Changing a nanobody's interface with the toxin HicA

The target is HicA, the toxin of a bacterial toxin-antitoxin pair. The site lies mostly on helices, with some adjoining loops, and mixes hydrophobic and charged side chains. The binder is a 124-residue nanobody, numbered sequentially rather than by an antibody scheme. All structures and binding effects here are computed, not measured.

Target sequence: MRDADKILEQMRREPANVRFADLYKICEAYFGTPRQRGSSHAVFKTPWPGDPRINIQADKGKAKAYQVRQVLLALDKLERMHRER

Starting nanobody: QVQLVESGGGLVQAGDSLRLACAASGIDGHILAMGWFRQAPGKEREYIARIGFISGTTYYADSVKGRYTISRDNAKNTAYLQMNSLKPEDTANYYCAAYILSLVGGEPTYSAYWGQGTQVTVSS

Modelled complex:
Amino acid sequence: MRDADKILEQMRREPANVRFADLYKICEAYFGTPRQRGSSHAVFKTPWPGDPRINIQADKGKAKAYQVRQVLLALDKLERMHRER
Amino acid sequence: QVQLVESGGGLVQAGDSLRLACAASGIDGHILAMGWFRQAPGKEREYIARIGFISGTTYYADSVKGRYTISRDNAKNTAYLQMNSLKPEDTANYYCAAYILSLVGGEPTYSAYWGQGTQVTVSS
Repeated sequence: MRDADKILEQMRREPANVRFADLYKICEAYFGTPRQRGSSHAVFKTPWPGDPRINIQADKGKAKAYQVRQVLLALDKLERMHRER
Repeated sequence: QVQLVESGGGLVQAGDSLRLACAASGIDGHILAMGWFRQAPGKEREYIARIGFISGTTYYADSVKGRYTISRDNAKNTAYLQMNSLKPEDTANYYCAAYILSLVGGEPTYSAYWGQGTQVTVSS
């Protein structure tokens, strides 16, 4: 809880200053084991078709800012998946 | 295994306030969102408020906007619904709902859970 909350706060406040390992932890915690991964990238499944997709890449140990923002959009969509009927 | 325990209902007069709580137990994963529906006798169920547990983003039905406030305490796996300026037409059974993520062998499962309901009665 505290670690994930701290990473999420960093992602919102400074998306250009997020460690790739931290972004990976968030993606794994909410979307499970990645469908593809290498030393500097990972692709995660989502429970929806299409966008936003979860593709993250490292640049000198940091995550790319636009991908951090895409993950935040995906998390927002995830918490809204349970719609009122 | 997962249980939602609702509290805070009762009988009040028009203009009064009540605060509902919904505490989740048996969680092996993450709460994604919690919210409330209500159902008055002879009416369809109405989804009235929701809060995301990741972002804190809220939703309110037009019928309760400005009078109800939803909040959360992630550490206690609890959401609260503050209901102000209550009207007789707010009389209903209020049901908590939660959307919860579990991981099994690295595979996510997303499930909805419901409380048993708590009665709110607002007299004239």

At the start, the binder's CDR1 loop lies against target Tyr30 and Leu78. CDR2 hydrogen-bonds to target Arg12 and Glu79, while CDR3 spans target Tyr30 to Thr33, Pro47, Met81 and His82. Changes always refer to the binder, and each design is built on the best design so far.

The first design combines L103A and Y110R in CDR3, and its predicted binding falls short of the starting nanobody's. Binder Tyr110 hydrogen-bonds to the backbone of target Tyr30 and rests against Pro47 and Leu78. Arginine trades all this for contact with target Met81, probably a poor exchange on a hydrophobic surface. Binder position 103 goes from grazing the target to having no consistent contact.

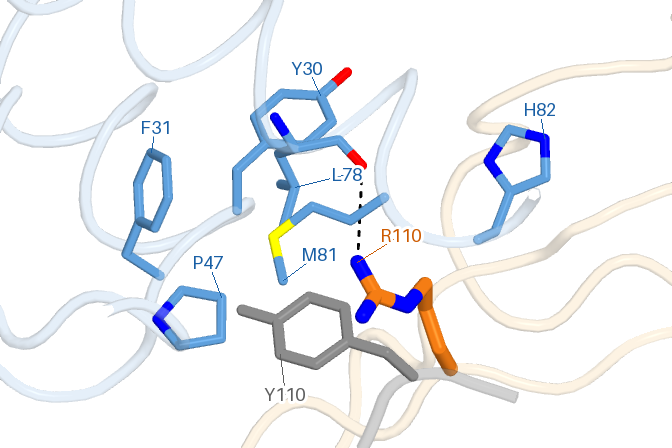
Y110R near target Tyr30, Pro47, Leu78 and Met81, with the old side chain gray, the new one orange and target residues blue. In every panel, a dashed line is a polar contact in that particular model; the text counts only contacts that most of the models share.

The model suggests that S55N in CDR2, together with Y110R, lowers affinity. Binder Ser55 hydrogen-bonds to target Glu79 through both backbone and side chain. Asparagine keeps the backbone bond but turns its side chain to target Arg12. Binder Arg110 again lacks the tyrosine's hydrogen bond, and binder Phe53 and Gly106 lose their backbone bonds, so the damage may be spread widely.

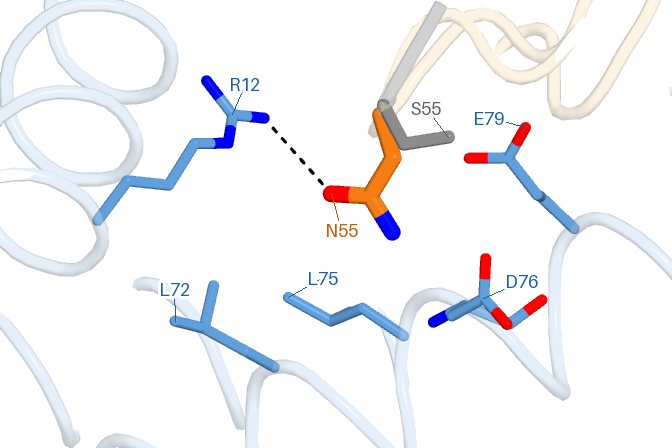
S55N beside target Arg12 and Glu79.

Swapping in S55Q and L101Y is expected to make a much weaker binder. Binder Gln55 bonds to the backbone of target Leu72, giving up the side-chain bond to Glu79. In CDR3, Tyr101 gains bonds to the backbone of target Tyr30 and Gly32, but binder Gly106 and Pro108 lose target Thr33 and Phe31. The bulkier residue may be displacing its own loop.

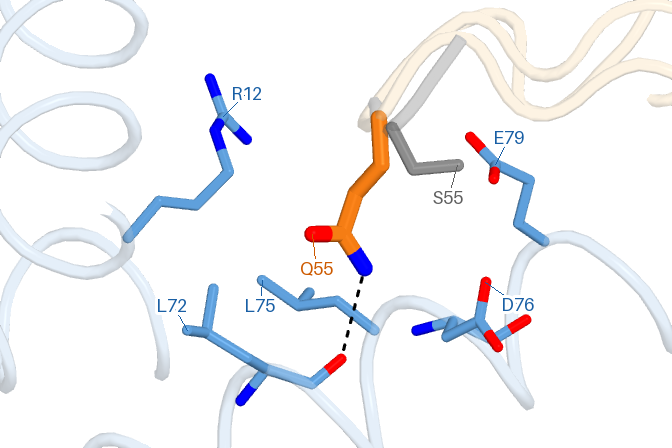
S55Q beside target Leu72 and Glu79.

Predicted binding for the L32F and G56N variant is far below the starting design's. In CDR1, Leu32 sits between target Tyr30 and Leu78. Phenylalanine keeps Leu78 but leaves Tyr30 for Glu79 and His82, perhaps because the ring cannot fit where leucine does. In CDR2, Asn56 makes no lasting contact, where glycine brushed target Glu79.

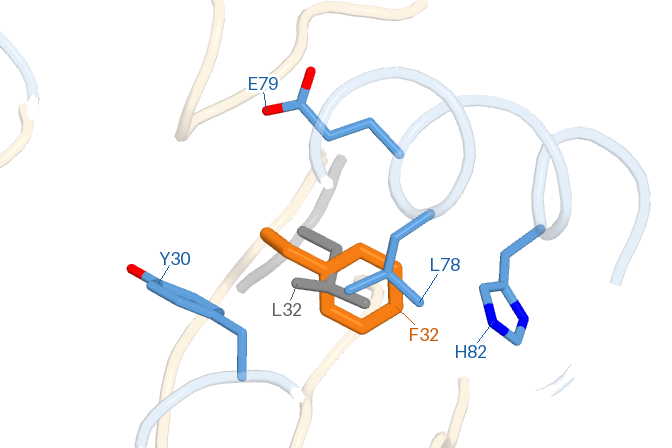
L32F among target Tyr30, Leu78, Glu79 and His82.

The model suggests that R50K and F53I, both in CDR2, leave affinity lower than before. Binder Arg50 lies near the like charge of target Arg80, whereas lysine rests against His82. Binder Ile53 preserves the backbone bond to target Glu79. Nothing here looks harmful, so the contacts do not explain the loss.

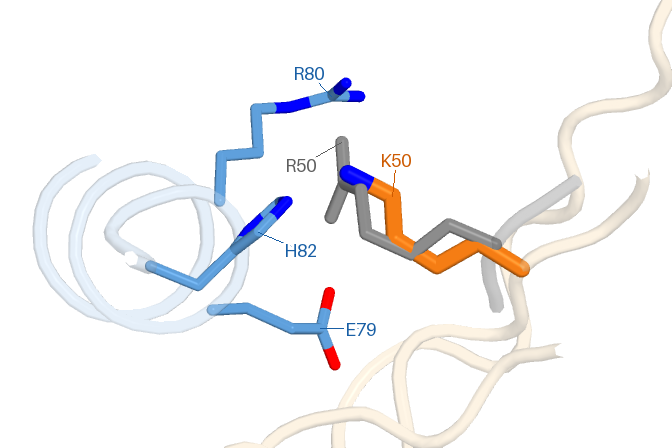
R50K near target Arg80 and His82.

Swapping in H30L and L32I in CDR1 should, by the model, give a stronger binder. Binder Leu30 meets target Tyr30 as histidine did, but with a wholly nonpolar side chain. Binder Ile32 keeps target Tyr30 and Leu78 and adds Glu79. A closer hydrophobic fit is plausible, though neither change can be credited alone. Both are carried forward.

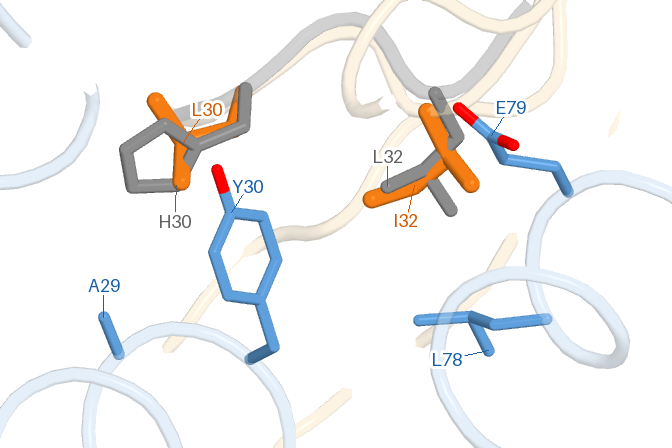
H30L and L32I against target Tyr30, Leu78 and Glu79.

In predicted binding, the variant with Y99R and L101V in CDR3 outperforms the best design so far. Binder Arg99 keeps target His82 but lets go of Met81, and the smaller Val101 still touches target Tyr30. The gains appear elsewhere: binder Glu107 forms a salt bridge with target Lys45, binder Asn74 bonds to target Asp5, and binder Leu103 settles on target Gly32. Although binder Ile32 leaves target Tyr30, the interface may sit better overall. Both changes are kept.

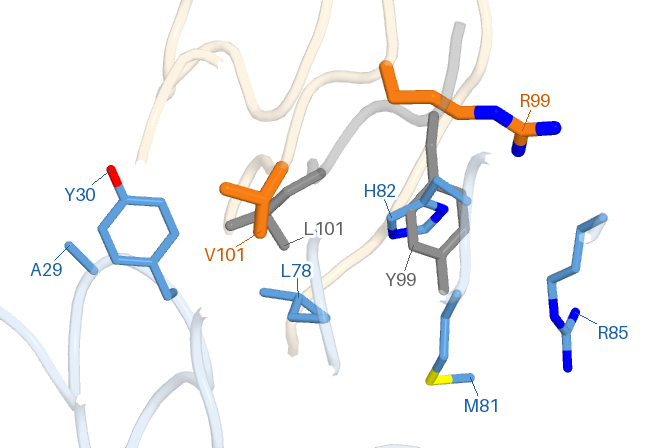
Y99R and L101V near target Tyr30, Met81 and His82.

The model puts affinity lower with R99G and L103F. Binder Gly99 has only a backbone bond to target His82 in place of side-chain contact. Binder Phe103 spreads from target Gly32 onto Ala29 and Tyr30, while binder Val101 loses Tyr30. The ring may crowd its neighbour, and glycine may loosen the loop.

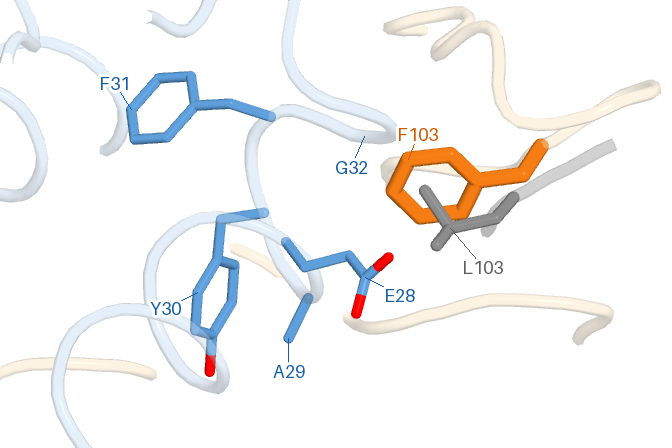
L103F beside target Ala29, Tyr30 and Gly32.

Introducing I32S and P108Y is predicted to weaken the binder greatly. Beforehand, binder Ile32 touches target Leu78 and Glu79, and binder Pro108 lies on target Phe31. The model cannot place the variant reliably, so its contacts are unknown. Losing a hydrophobic side chain in CDR1 or crowding CDR3 could each be responsible.

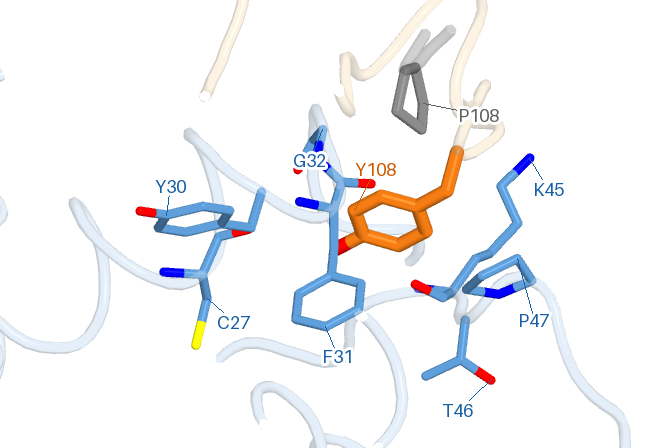
P108Y near target Phe31, Lys45 and Pro47, with the variant superimposed on the earlier design's pose.

The I54K and P108T variant's modelled binding falls far short of the best design so far. In CDR2, Ile54 nestles among target Leu8, Tyr30, Leu75 and Glu79, while its backbone bonds to Arg12 and Glu79. Lysine retains only Leu8 and Tyr30, and binder Phe53 and Ser55 also lose their backbone bonds to target Glu79. A charge in this hydrophobic pocket is the likelier problem, since binder Thr108 still touches target Phe31.

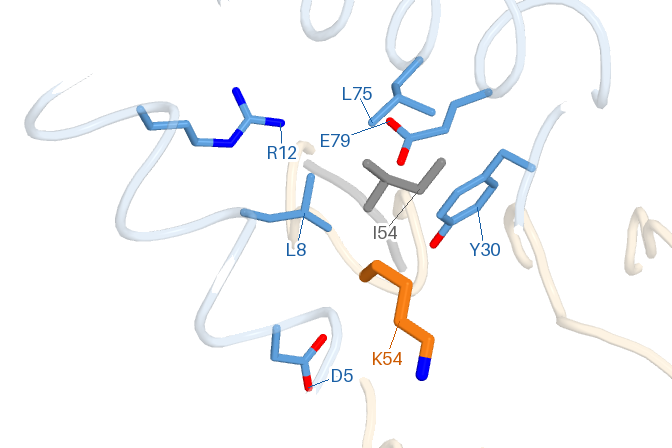
I54K among target Leu8, Arg12, Tyr30, Leu75 and Glu79.

The model suggests that I54F with V101I leaves affinity much lower. Binder Phe54 keeps its backbone bonds but shifts from target Tyr30 toward Leu72 and Asp76. Binder Ile101 still touches target Tyr30, yet binder Tyr110 loses its bond to that residue's backbone. Extra bulk at either position may disturb the fit around it.

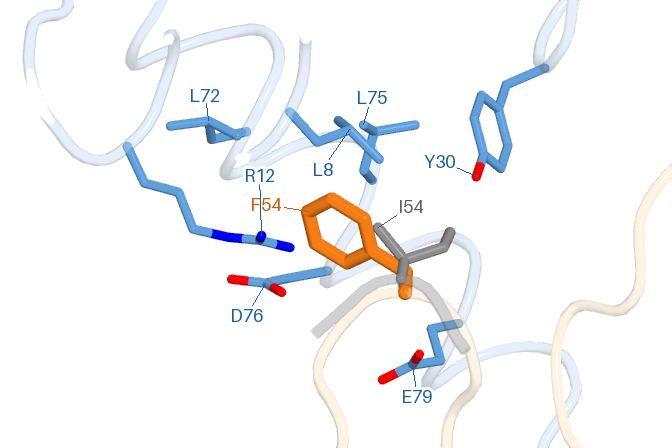
I54F among target Leu8, Tyr30, Leu72, Leu75 and Asp76.

Swapping in I32L and I54Y is expected to leave a weaker binder. Binder Leu32, the original residue, regains target Tyr30 and drops Glu79. Binder Tyr54, like phenylalanine, leaves target Tyr30 for Leu72 and Asp76, and it adds a bond to the Leu72 backbone. Both rings reach more target residues than isoleucine, which suggests that shape matters more here than reach.

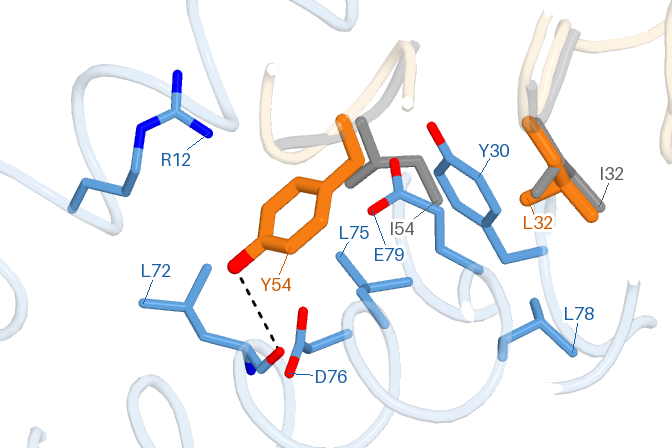
I54Y and I32L near target Tyr30, Leu72, Asp76 and Leu78.

Computed binding for the S55R and G106P variant trails the best design so far by a wide margin. Binder Arg55 makes a salt bridge with target Asp76 but gives up serine's side-chain bond to Glu79. In CDR3, Gly106 pairs backbone to backbone with target Thr33, whereas proline only skims it. Proline has no amide hydrogen and restricts the backbone, either of which could break that pairing.

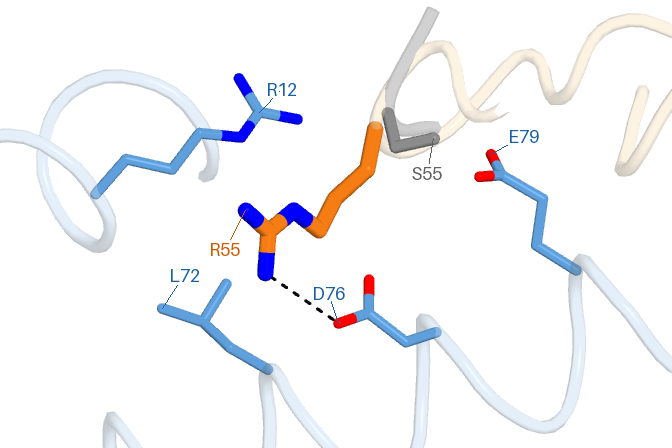
S55R beside target Asp76 and Glu79.

According to the model, R50Y and Y110S reduce affinity sharply. In the best design so far, binder Arg50 lies against target Arg83, and binder Tyr110 bonds to the target Tyr30 backbone while covering Pro47, Leu78 and His82. No trustworthy arrangement emerges for the variant. Serine is probably too short to replace that tyrosine, though R50Y may contribute.

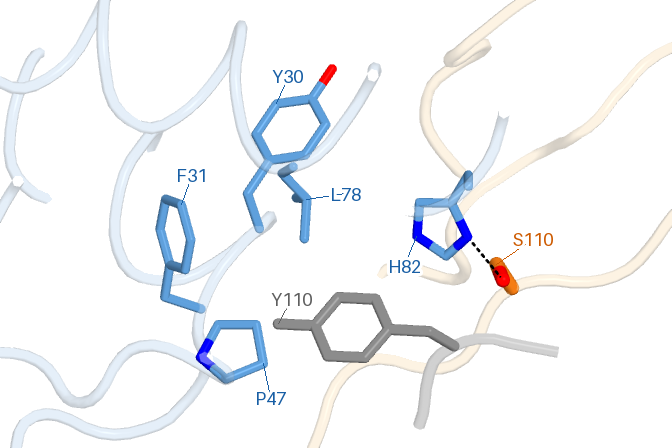
Y110S near target Tyr30, Pro47, Leu78 and His82.

Swapping in L103V and P108A is predicted to leave an about equally good binder. Binder Val103 still touches target Gly32, and binder Ala108 still touches target Phe31. Smaller nonpolar residues seem sufficient for these contacts, but without a gain neither change is kept.

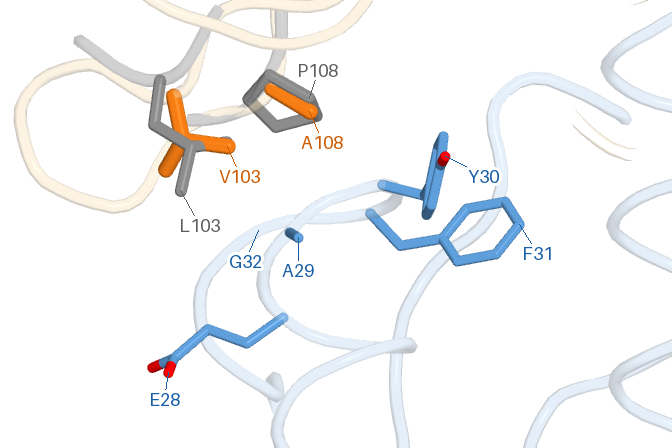
L103V and P108A beside target Phe31 and Gly32.

The R99L and L103I variant's predicted binding surpasses the best design so far. Where binder Arg99 touched only target His82, leucine also reaches Met81 and Arg85. Binder Ile103 adds target Ala29 to Gly32. Target His82 also gains contact with binder Ala33 and hydrogen bonds to the Gly35 backbone and framework Tyr47. A compact, uncharged residue at binder position 99 may let that histidine settle in. Both changes are carried forward.

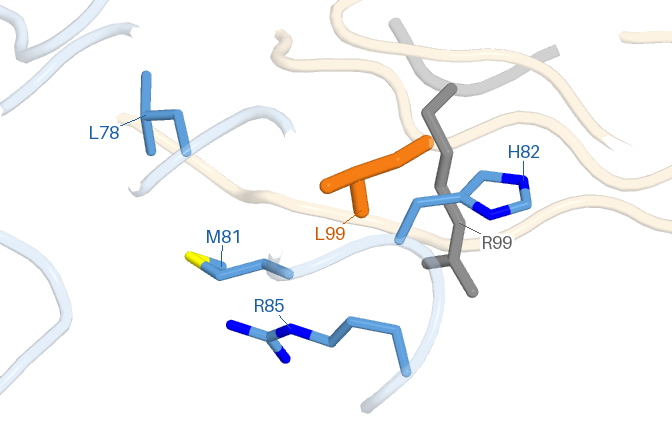
R99L among target Met81, His82 and Arg85.

The model suggests that A33P in CDR1, with L99Y, leaves affinity lower than before. Binder Pro33 touches target His82 as alanine did, while binder Tyr99 exchanges target Met81 and Arg85 for Arg83. The bonds from binder Gly35 and Tyr47 to target His82 disappear, so the larger ring or the rigid proline may be unseating it.

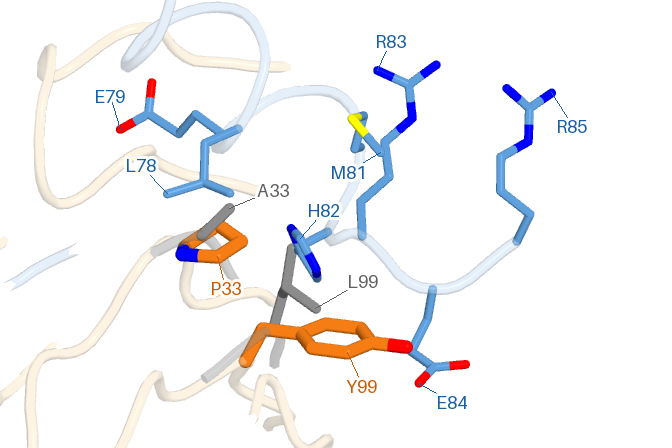
L99Y and A33P near target Met81, His82, Arg83 and Arg85.

Introducing A97L and I103K in CDR3 is expected to make a far weaker binder. Binder Ala97 has a backbone bond to target His82, whereas leucine makes no stable contact, and binder Ala33 and Gly35 lose His82 too. Binder Lys103 abandons target Ala29 and Gly32 for a bond to the Glu28 backbone. Crowding near the histidine and lost nonpolar contact may both matter.

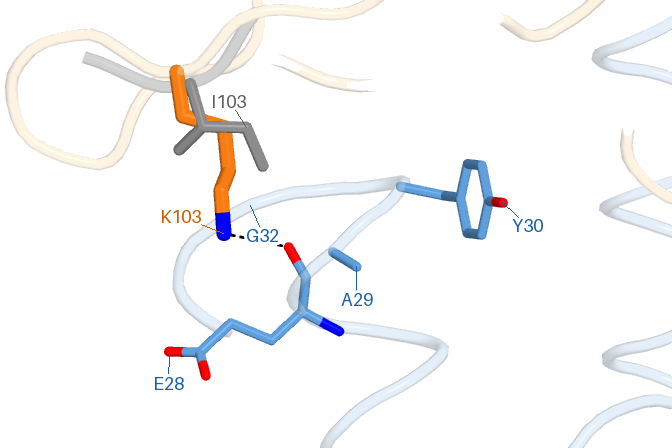
I103K beside target Glu28, Ala29 and Gly32.

The best design overall carries H30L, L32I, Y99L, L101V and L103I relative to the start. Its predicted binding is far better, and the model is confident about its interface.

Final nanobody: QVQLVESGGGLVQAGDSLRLACAASGIDGLIIAMGWFRQAPGKEREYIARIGFISGTTYYADSVKGRYTISRDNAKNTAYLQMNSLKPEDTANYYCAALIVSIVGGEPTYSAYWGQGTQVTVSS

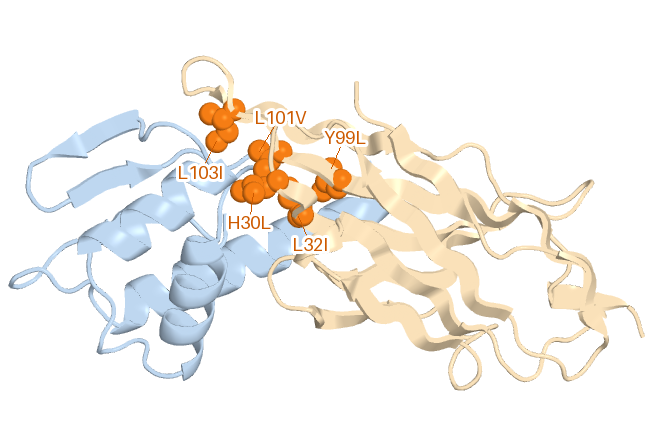
The whole final complex, with the target pale blue, the binder pale orange and side chains that differ from the start as orange spheres.

Because the changes come in pairs, preferences at single positions remain inferences. The predictions favor medium-sized aliphatic side chains on the binder: Leu30 and Val101 against target Tyr30, Ile32 against target Leu78 and Glu79, Ile103 over target Ala29 and Gly32, and Leu99 beside target Met81 and His82. Binder Ile54 suits the pocket formed by target Leu8, Tyr30 and Leu75.

They also favor preserving the polar anchors. The binder's CDR2 backbone and short Ser55 hold target Glu79, binder Gly106 pairs with target Thr33, and binder Tyr110 supplies both a ring and a bond to the target Tyr30 backbone. Small binder residues at 33, 35 and 97 appear to leave room for target His82. Binder Arg50 is best left alone, while position 108 tolerates alanine as well as proline.

On the binder, the predictions argue against aromatic rings at 32, 54, 99, 101, 103 and 108, lysine at 54 or 103, longer side chains at 55, and proline at 106. A new hydrogen bond or salt bridge is unlikely to improve predicted affinity if it costs these anchors or the close hydrophobic fit.